# Minibinder variants against the SCO3923 cupin domain

The target is the cupin type-2 domain of the uncharacterized protein SCO3923 from Streptomyces coelicolor.

Target sequence: LYALDAGTTDSQKPHAQDEVYFVVSGRAAITVGMETTQVARGSVVYVPAGVAHKFHHISEDLRVLVVF

Starting binder sequence: SMLRIMLADTRILKAIIQSQIAKVEAKLPNDDGEAPEPGYFYFLYGLPDAEPVPEYKRFQRLSRRHQLMMLRKVLRMVKKKERMLEREIAAEQ

Co-folded model of the target and the binder:
Amino acid sequence: LYALDAGTTDSQKPHAQDEVYFVVSGRAAITVGMETTQVARGSVVYVPAGVAHKFHHISEDLRVLVVF
Amino acid sequence: SMLRIMLADTRILKAIIQSQIAKVEAKLPNDDGEAPEPGYFYFLYGLPDAEPVPEYKRFQRLSRRHQLMMLRKVLRMVKKKERMLEREIAAEQ
């Protein structure tokens, strides 16, 4: 479970395994490679192994369940 | 407890993925659908009532077969997480 307070930025190094992020609460941007999109409660994102990503512009305290 | 909260959220995610699989299984096959490409991420569910973003459309452009393969893989991952959490909670008792 990732917990990131509003106003923080989190950078993730590429992981060795596929991951699924389920946004339980909060609101933020996620950047994966060169692509940026918004996430909020209910978002489900699949990130393949080896793909770097970053949560940023966290506008509401972010709580993310990580599945791998 | 944190483990019980995580288990509840994992079960919510499982239900979401199972529902998405059922929706995709009901579709007709699309011969011109795409295959997954290395290095991309996929938005499987969420905020569709706003403006669609390119990443959200990428999953929808996959063929029905590839959508199901990805969702079924994710379901296996989620079920594994669920079992791990159940074992951890049982070990606390």

Nothing here is measured: all structures and effects on binding are model predictions.

## Helix contacts with the target's strands

The first variant makes V74K/V78I in helix 3 of the starting binder, where V74 rests on target V20 and V78 grazes target V67. Carrying this pair, the binder is predicted to bind far worse than the start, which remains the current lead. No reliable pose emerges. Burying a charge against V20 is a likelier cause than the conservative V78I.

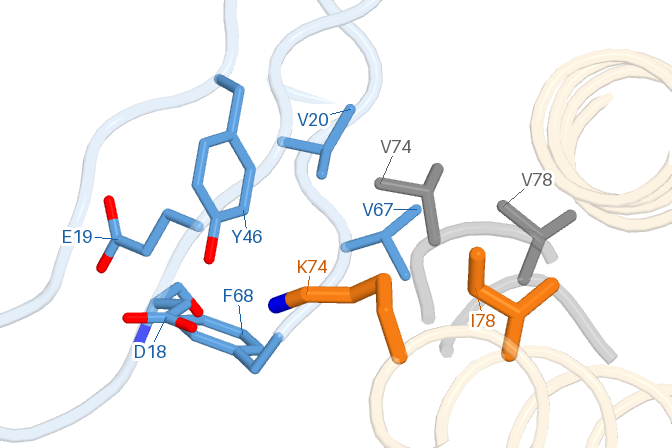
V74K/V78I near target V20, Y46 and V67, with old side chains gray, new ones orange and target residues blue. In every panel, a dashed line is a polar contact in that particular model; the description keeps to bonds found in a majority of the models.

In T10V/G46D/K73R, binder T10 and G46 start with only faint contacts, while K73 forms a salt bridge with target D18 and a hydrogen bond with target Y46. Under these replacements, the modelled interface becomes neither stronger nor weaker. V10 meets target L65, D46 finds no stable partner, and R73 keeps the salt bridge without the hydrogen bond. Arginine appears an adequate substitute for lysine here.

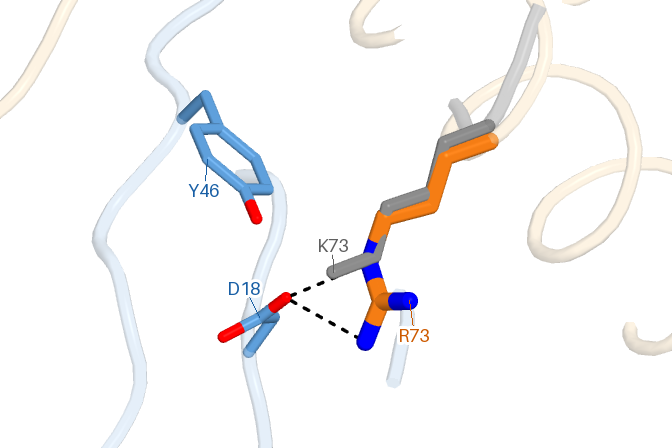
K73R beside target D18 and Y46.

L13Q/M70I/K73H alters the same lysine, along with binder L13, which lies on target F22 and V44, and M70, which lies on target Y46. Compared with the current lead, it produces far looser predicted binding. Q13 retains only F22, I70 and H73 touch Y46, and H73 hydrogen-bonds to target D18. Helix 1 also loses contacts with target L1 and V24, suggesting that a polar residue at 13 unsettles its hydrophobic packing, although the other replacements may contribute.

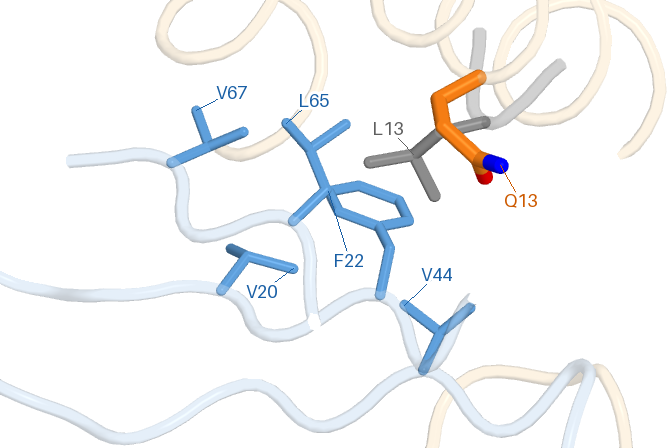
L13Q among target V20, F22 and V44.

I12F/E55L/V74W replaces binder I12 on target F22, E55 beside the like-charged target E35, and V74 on target V20. In predicted standing, this set roughly matches the current lead. F12 stays on F22, L55 reaches target T37, Q38 and S43, and W74 spans target V20 and Y46. Position 74 thus seems to accept bulk more readily than charge.

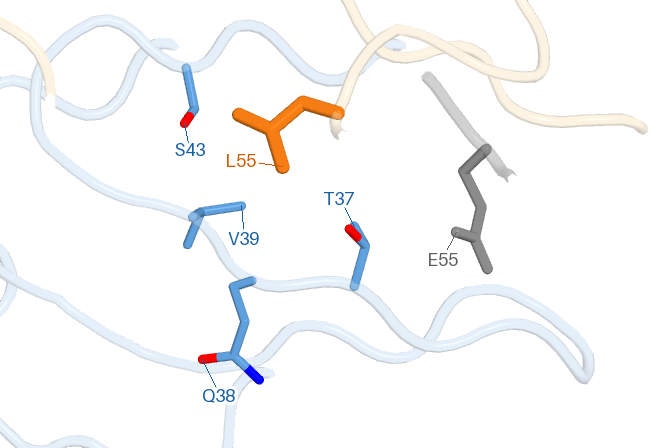
E55L near target T37, Q38 and S43, with the old binder overlaid on the new pose.

## The loop facing target E35 and the helix 1 surface

I12Q/Y40K changes binder I12, on target F22, and the loop residue Y40, against target E35. Predicted affinity improves, and this variant becomes the current lead. Q12 still contacts F22, while K40 forms a salt bridge with E35. Charge pairing is a plausible source of the gain, but neither replacement is tested alone.

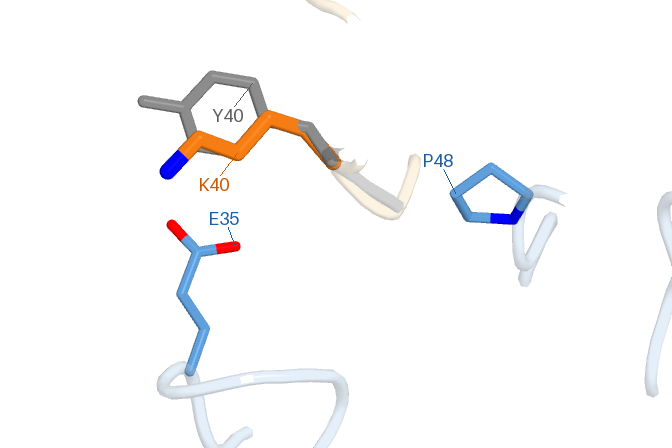
Y40K beside target E35 and P48.

In D9L/F41M/D49G, binder D9 starts on target V24, F41 covers target V32, E35, T37 and V45, and D49 has no lasting contact. Carrying these replacements, the binder is expected to bind slightly better, and all three pass into the current lead. L9 stays on V24, and M41 trades T37 for target I30. Leucine probably suits a valine neighbor better than aspartate does, and flexible methionine may adapt well to its largely nonpolar patch.

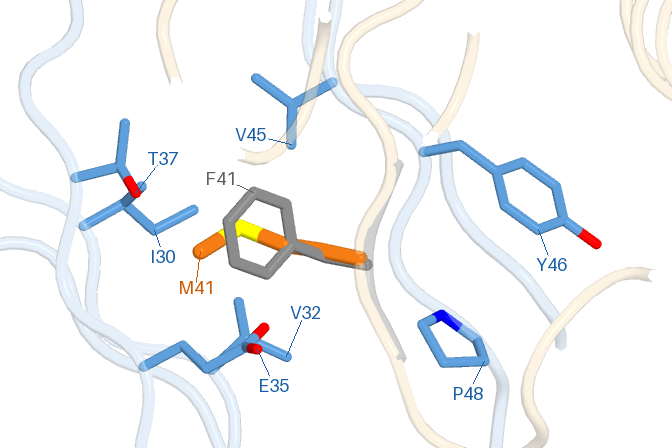
F41M among target I30, V32, E35, T37 and V45.

F43V/E55A/K80R affects binder F43, which covers target T37, V39 and V45; E55, which now hydrogen-bonds to T37 near target E35; and K80, which has no stable partner. Under this set, predicted interface strength is about unchanged. All three new residues touch the target only lightly, and binder K40 loses its salt bridge. Relief of repulsion at 55 may offset the lost aromatic packing.

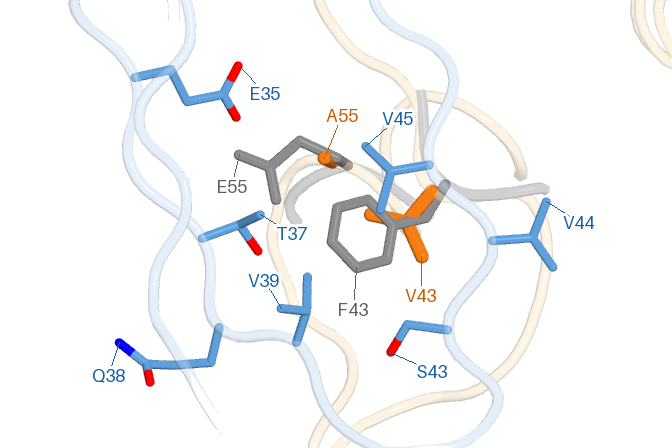
F43V/E55A near target E35, T37, V39 and V45.

M2L/L9Y/M70V replaces binder M2, which brushes target L1, L9 on target V24, and M70 on target Y46. Relative to the current lead, it gives looser modelled binding. L2 and Y9 keep their predecessors' contacts, but V70 no longer holds Y46. Valine may be too short there, although a cost from Y9 cannot be excluded.

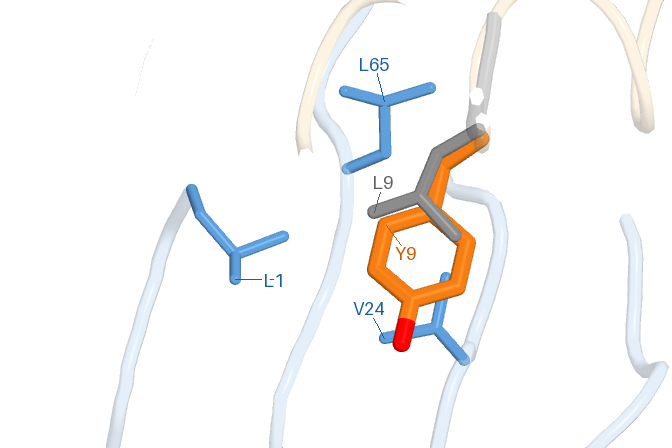
L9Y near target L1, V24 and L65.

In M6Q/K40T/Y42V, binder M6 initially skims target L1 and L65, K40 pairs with target E35, and Y42 shares a backbone hydrogen bond with target Y46. This set is predicted to underperform the current lead. Q6 meets L65, T40 disengages, and V42 touches target V32. The backbone bond to Y46 passes to binder F43, and M41 loses much of its packing, suggesting an unfavorable slip in strand pairing.

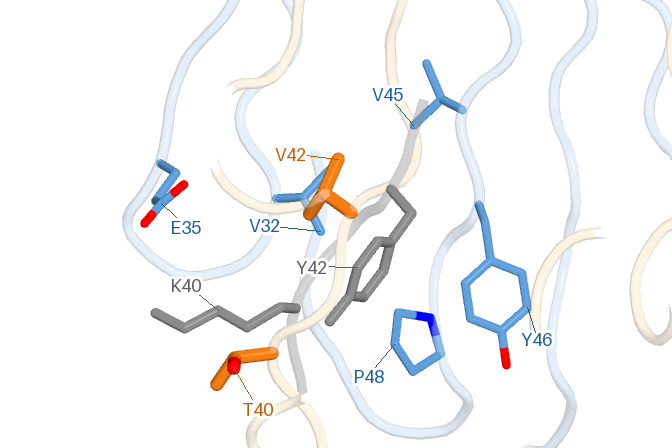
K40T/Y42V near target V32, E35 and Y46.

## Side-chain packing around the paired strand

L9W/I16M/Y45L changes binder residues lying on target V24, F22 and V44, respectively. Computed affinity is maintained. Each new side chain keeps that partner, and W9 also reaches target L1. These positions appear to accept varied hydrophobic shapes, so size alone is unlikely to explain the earlier Y9 result.

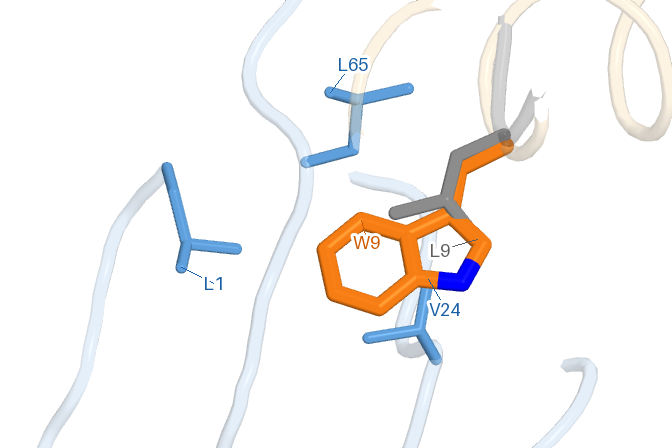
L9W near target L1, V24 and L65.

F43V/L47E/E55A replaces binder L47, which touches target G42, together with F43 and E55, which both contact target T37. Carrying it, the binder is predicted to bind like the current lead. E47 forms a salt bridge with target R27 and touches target A40, while V43 and A55 make only glancing contacts and binder K40 releases target E35. The gains and losses may cancel.

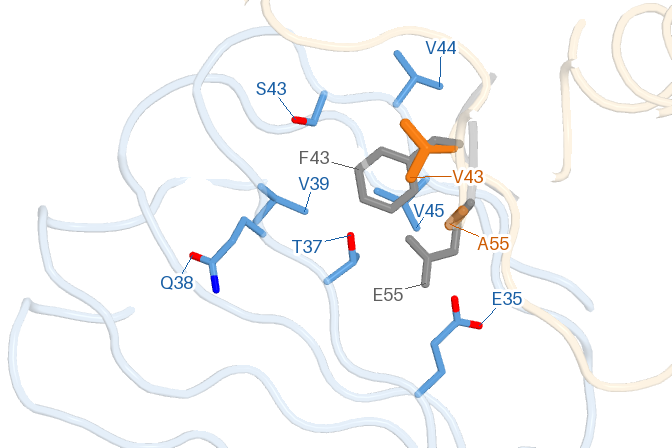
F43V/E55A beside target E35, T37, V44 and V45.

F43V/E55A/K73L combines the same pair with replacement of binder K73, the partner of target D18 and Y46. Under these changes, the computed interface is about as strong as before. V43 contacts target V45, A55 grazes target E35 and T37, and L73 lies on Y46 without a salt bridge. The D18 pairing therefore seems dispensable, which points toward position 13 or 70 as the problem in L13Q/M70I/K73H.

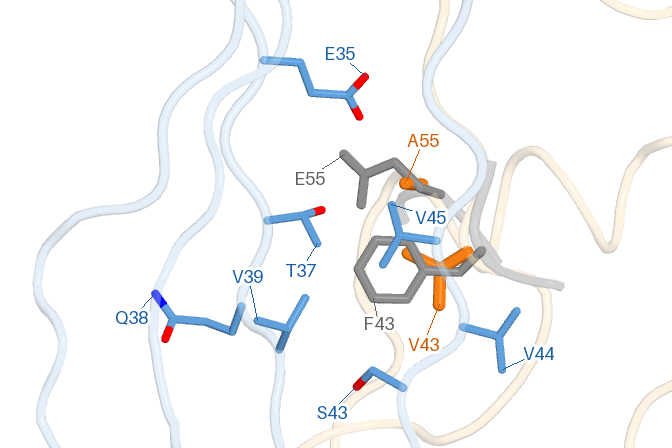
F43V/E55A with target E35, T37 and V45.

M41I/K81I alters binder M41, on target I30, V32, E35 and V45, and K81, which lies along target L65 and V67 and hydrogen-bonds to the backbone of target V66. Against the current lead, it produces far looser predicted binding. I41 keeps most of its patch, exchanging E35 for target V47, whereas I81 only brushes target V67 and F68. Losing lysine's reach and hydrogen bond is a likely cause, though branching at 41 may also matter.

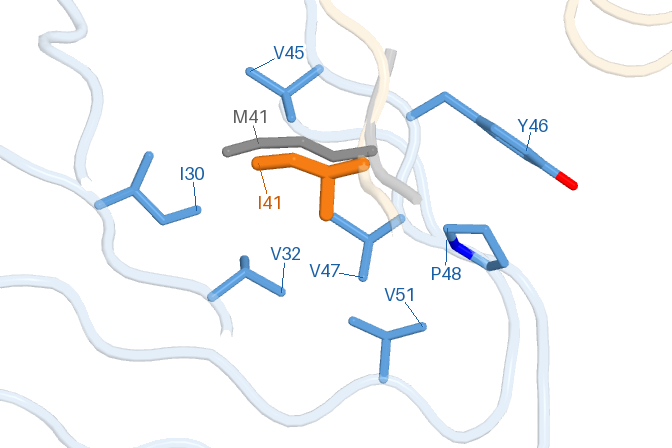
M41I among target I30, V32, V45 and V47.

L13W/G39F/M41F enlarges binder L13 on target F22 and V44, G39 at the fringe of target P48 and V51, and M41 on the patch around target V32. In the prediction, this set falls far below the current lead. The pose shifts: W13 adds target G42, F39 meets target R41 and G42, F41 moves to V44, and binder Y42 loses its backbone bond to target Y46. Since earlier leads accommodate F41, bulk at 13 or 39 is the more probable cause.

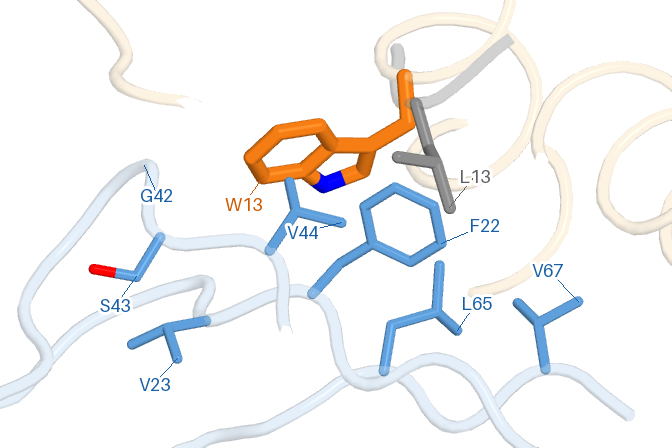
L13W near target F22, G42 and V44.

## Helix 2, the strand and the interface rim

In E55A/K80R/E92A, binder E55 starts hydrogen-bonded to target T37 and close to target E35, while K80 and E92 lack stable contacts. Predicted affinity improves slightly, making this the current lead. A55 makes a backbone hydrogen bond with E35, and R80 bonds to the backbone of target F68, although binder K40 loses its salt bridge. Reduced repulsion and arginine's longer reach may both help. The earlier F43V/E55A/K80R shows no gain, implying a small cost from V43 or a small benefit from A92.

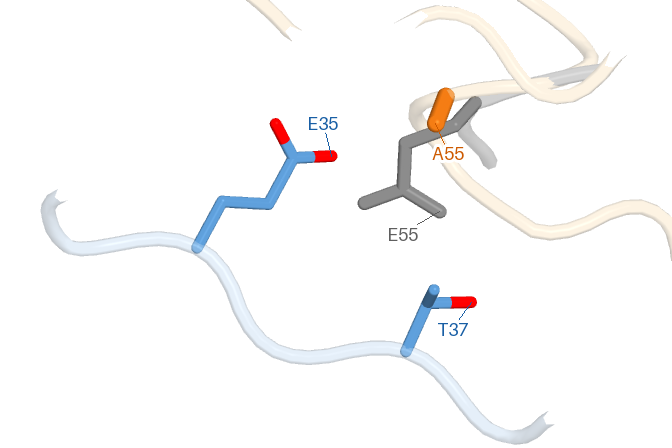
E55A beside target E35 and T37.

Q20M/G39N/G46E replaces binder Q20, which has no persistent contact; G39, which skims target P48 and V51; and G46, which makes a backbone hydrogen bond with target S43. Carrying these, the binder is expected to bind worse than the current lead. M20 stays unengaged, N39 touches V51 and E46 bonds to S43, but binder P48 leaves target Q38 and V39. The loops may need glycine's flexibility, perhaps more at 39, since the G46D variant shows no net loss.

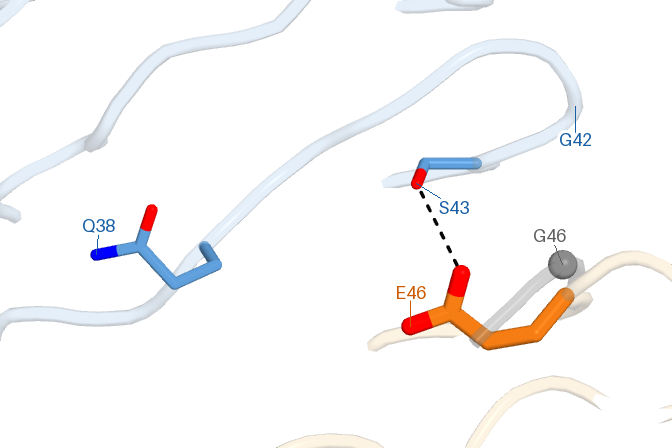
G46E near target Q38, G42 and S43.

F43I/E88Q changes binder F43, now on target T37, S43 and V45, and E88, which has no stable partner. Under this pair, the modelled interface becomes slightly weaker. I43 makes only marginal contacts, Q88 remains unengaged, and binder A55 loses its bond to target E35. The ring probably covers this surface better than a smaller branched side chain, consistent with a small cost from V43.

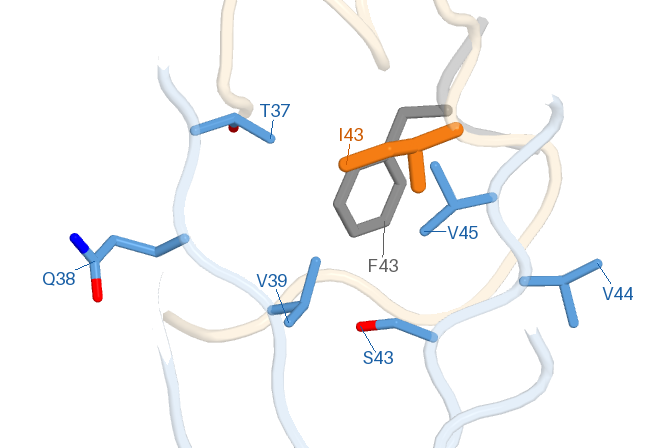
F43I near target T37, S43 and V45.

## The whole interface

The best design carries D9L/I12Q/Y40K/F41M/D49G/E55A/K80R/E92A and is predicted to bind far better than the start.

Final binder sequence: SMLRIMLALTRQLKAIIQSQIAKVEAKLPNDDGEAPEPGKMYFLYGLPGAEPVPAYKRFQRLSRRHQLMMLRKVLRMVKRKERMLEREIAAAQ

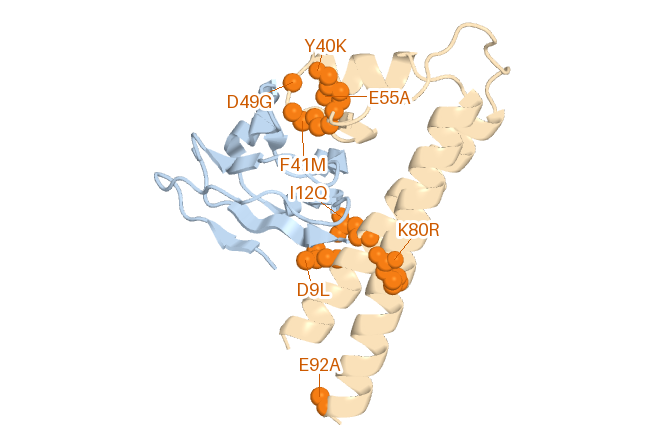
The final complex, with the target pale blue, the binder pale orange and side chains that differ from the start as orange spheres.

The predictions favor a binder whose residues 42 to 45 pair through their backbone with target V44 and Y46, flanked by hydrophobic packing. Because replacements come in groups, individual preferences remain inferences. Around target V32, T37 and V45, they point to methionine or phenylalanine at binder position 41 and, mildly, phenylalanine at 43. On the helices, they favor leucine at 13 against target F22 and V44, a hydrophobic residue at 9 on target V24, methionine at 70, and a nonpolar residue at 74, which shares target V20 with the unvaried M77. At the rim, they favor lysine at 81 and arginine at 80 reaching the target backbone, and an uncharged residue at 55 near target E35, which pairs with binder R58.

Binder positions 12, 16, 45 and 73 appear more permissive, and salt bridges from 40 and 73 seem optional. The predictions disfavor variants with a charge at 74, a polar or very bulky residue at 13, a side chain added at 39, or short branched residues at 70, 81 or 40 to 42.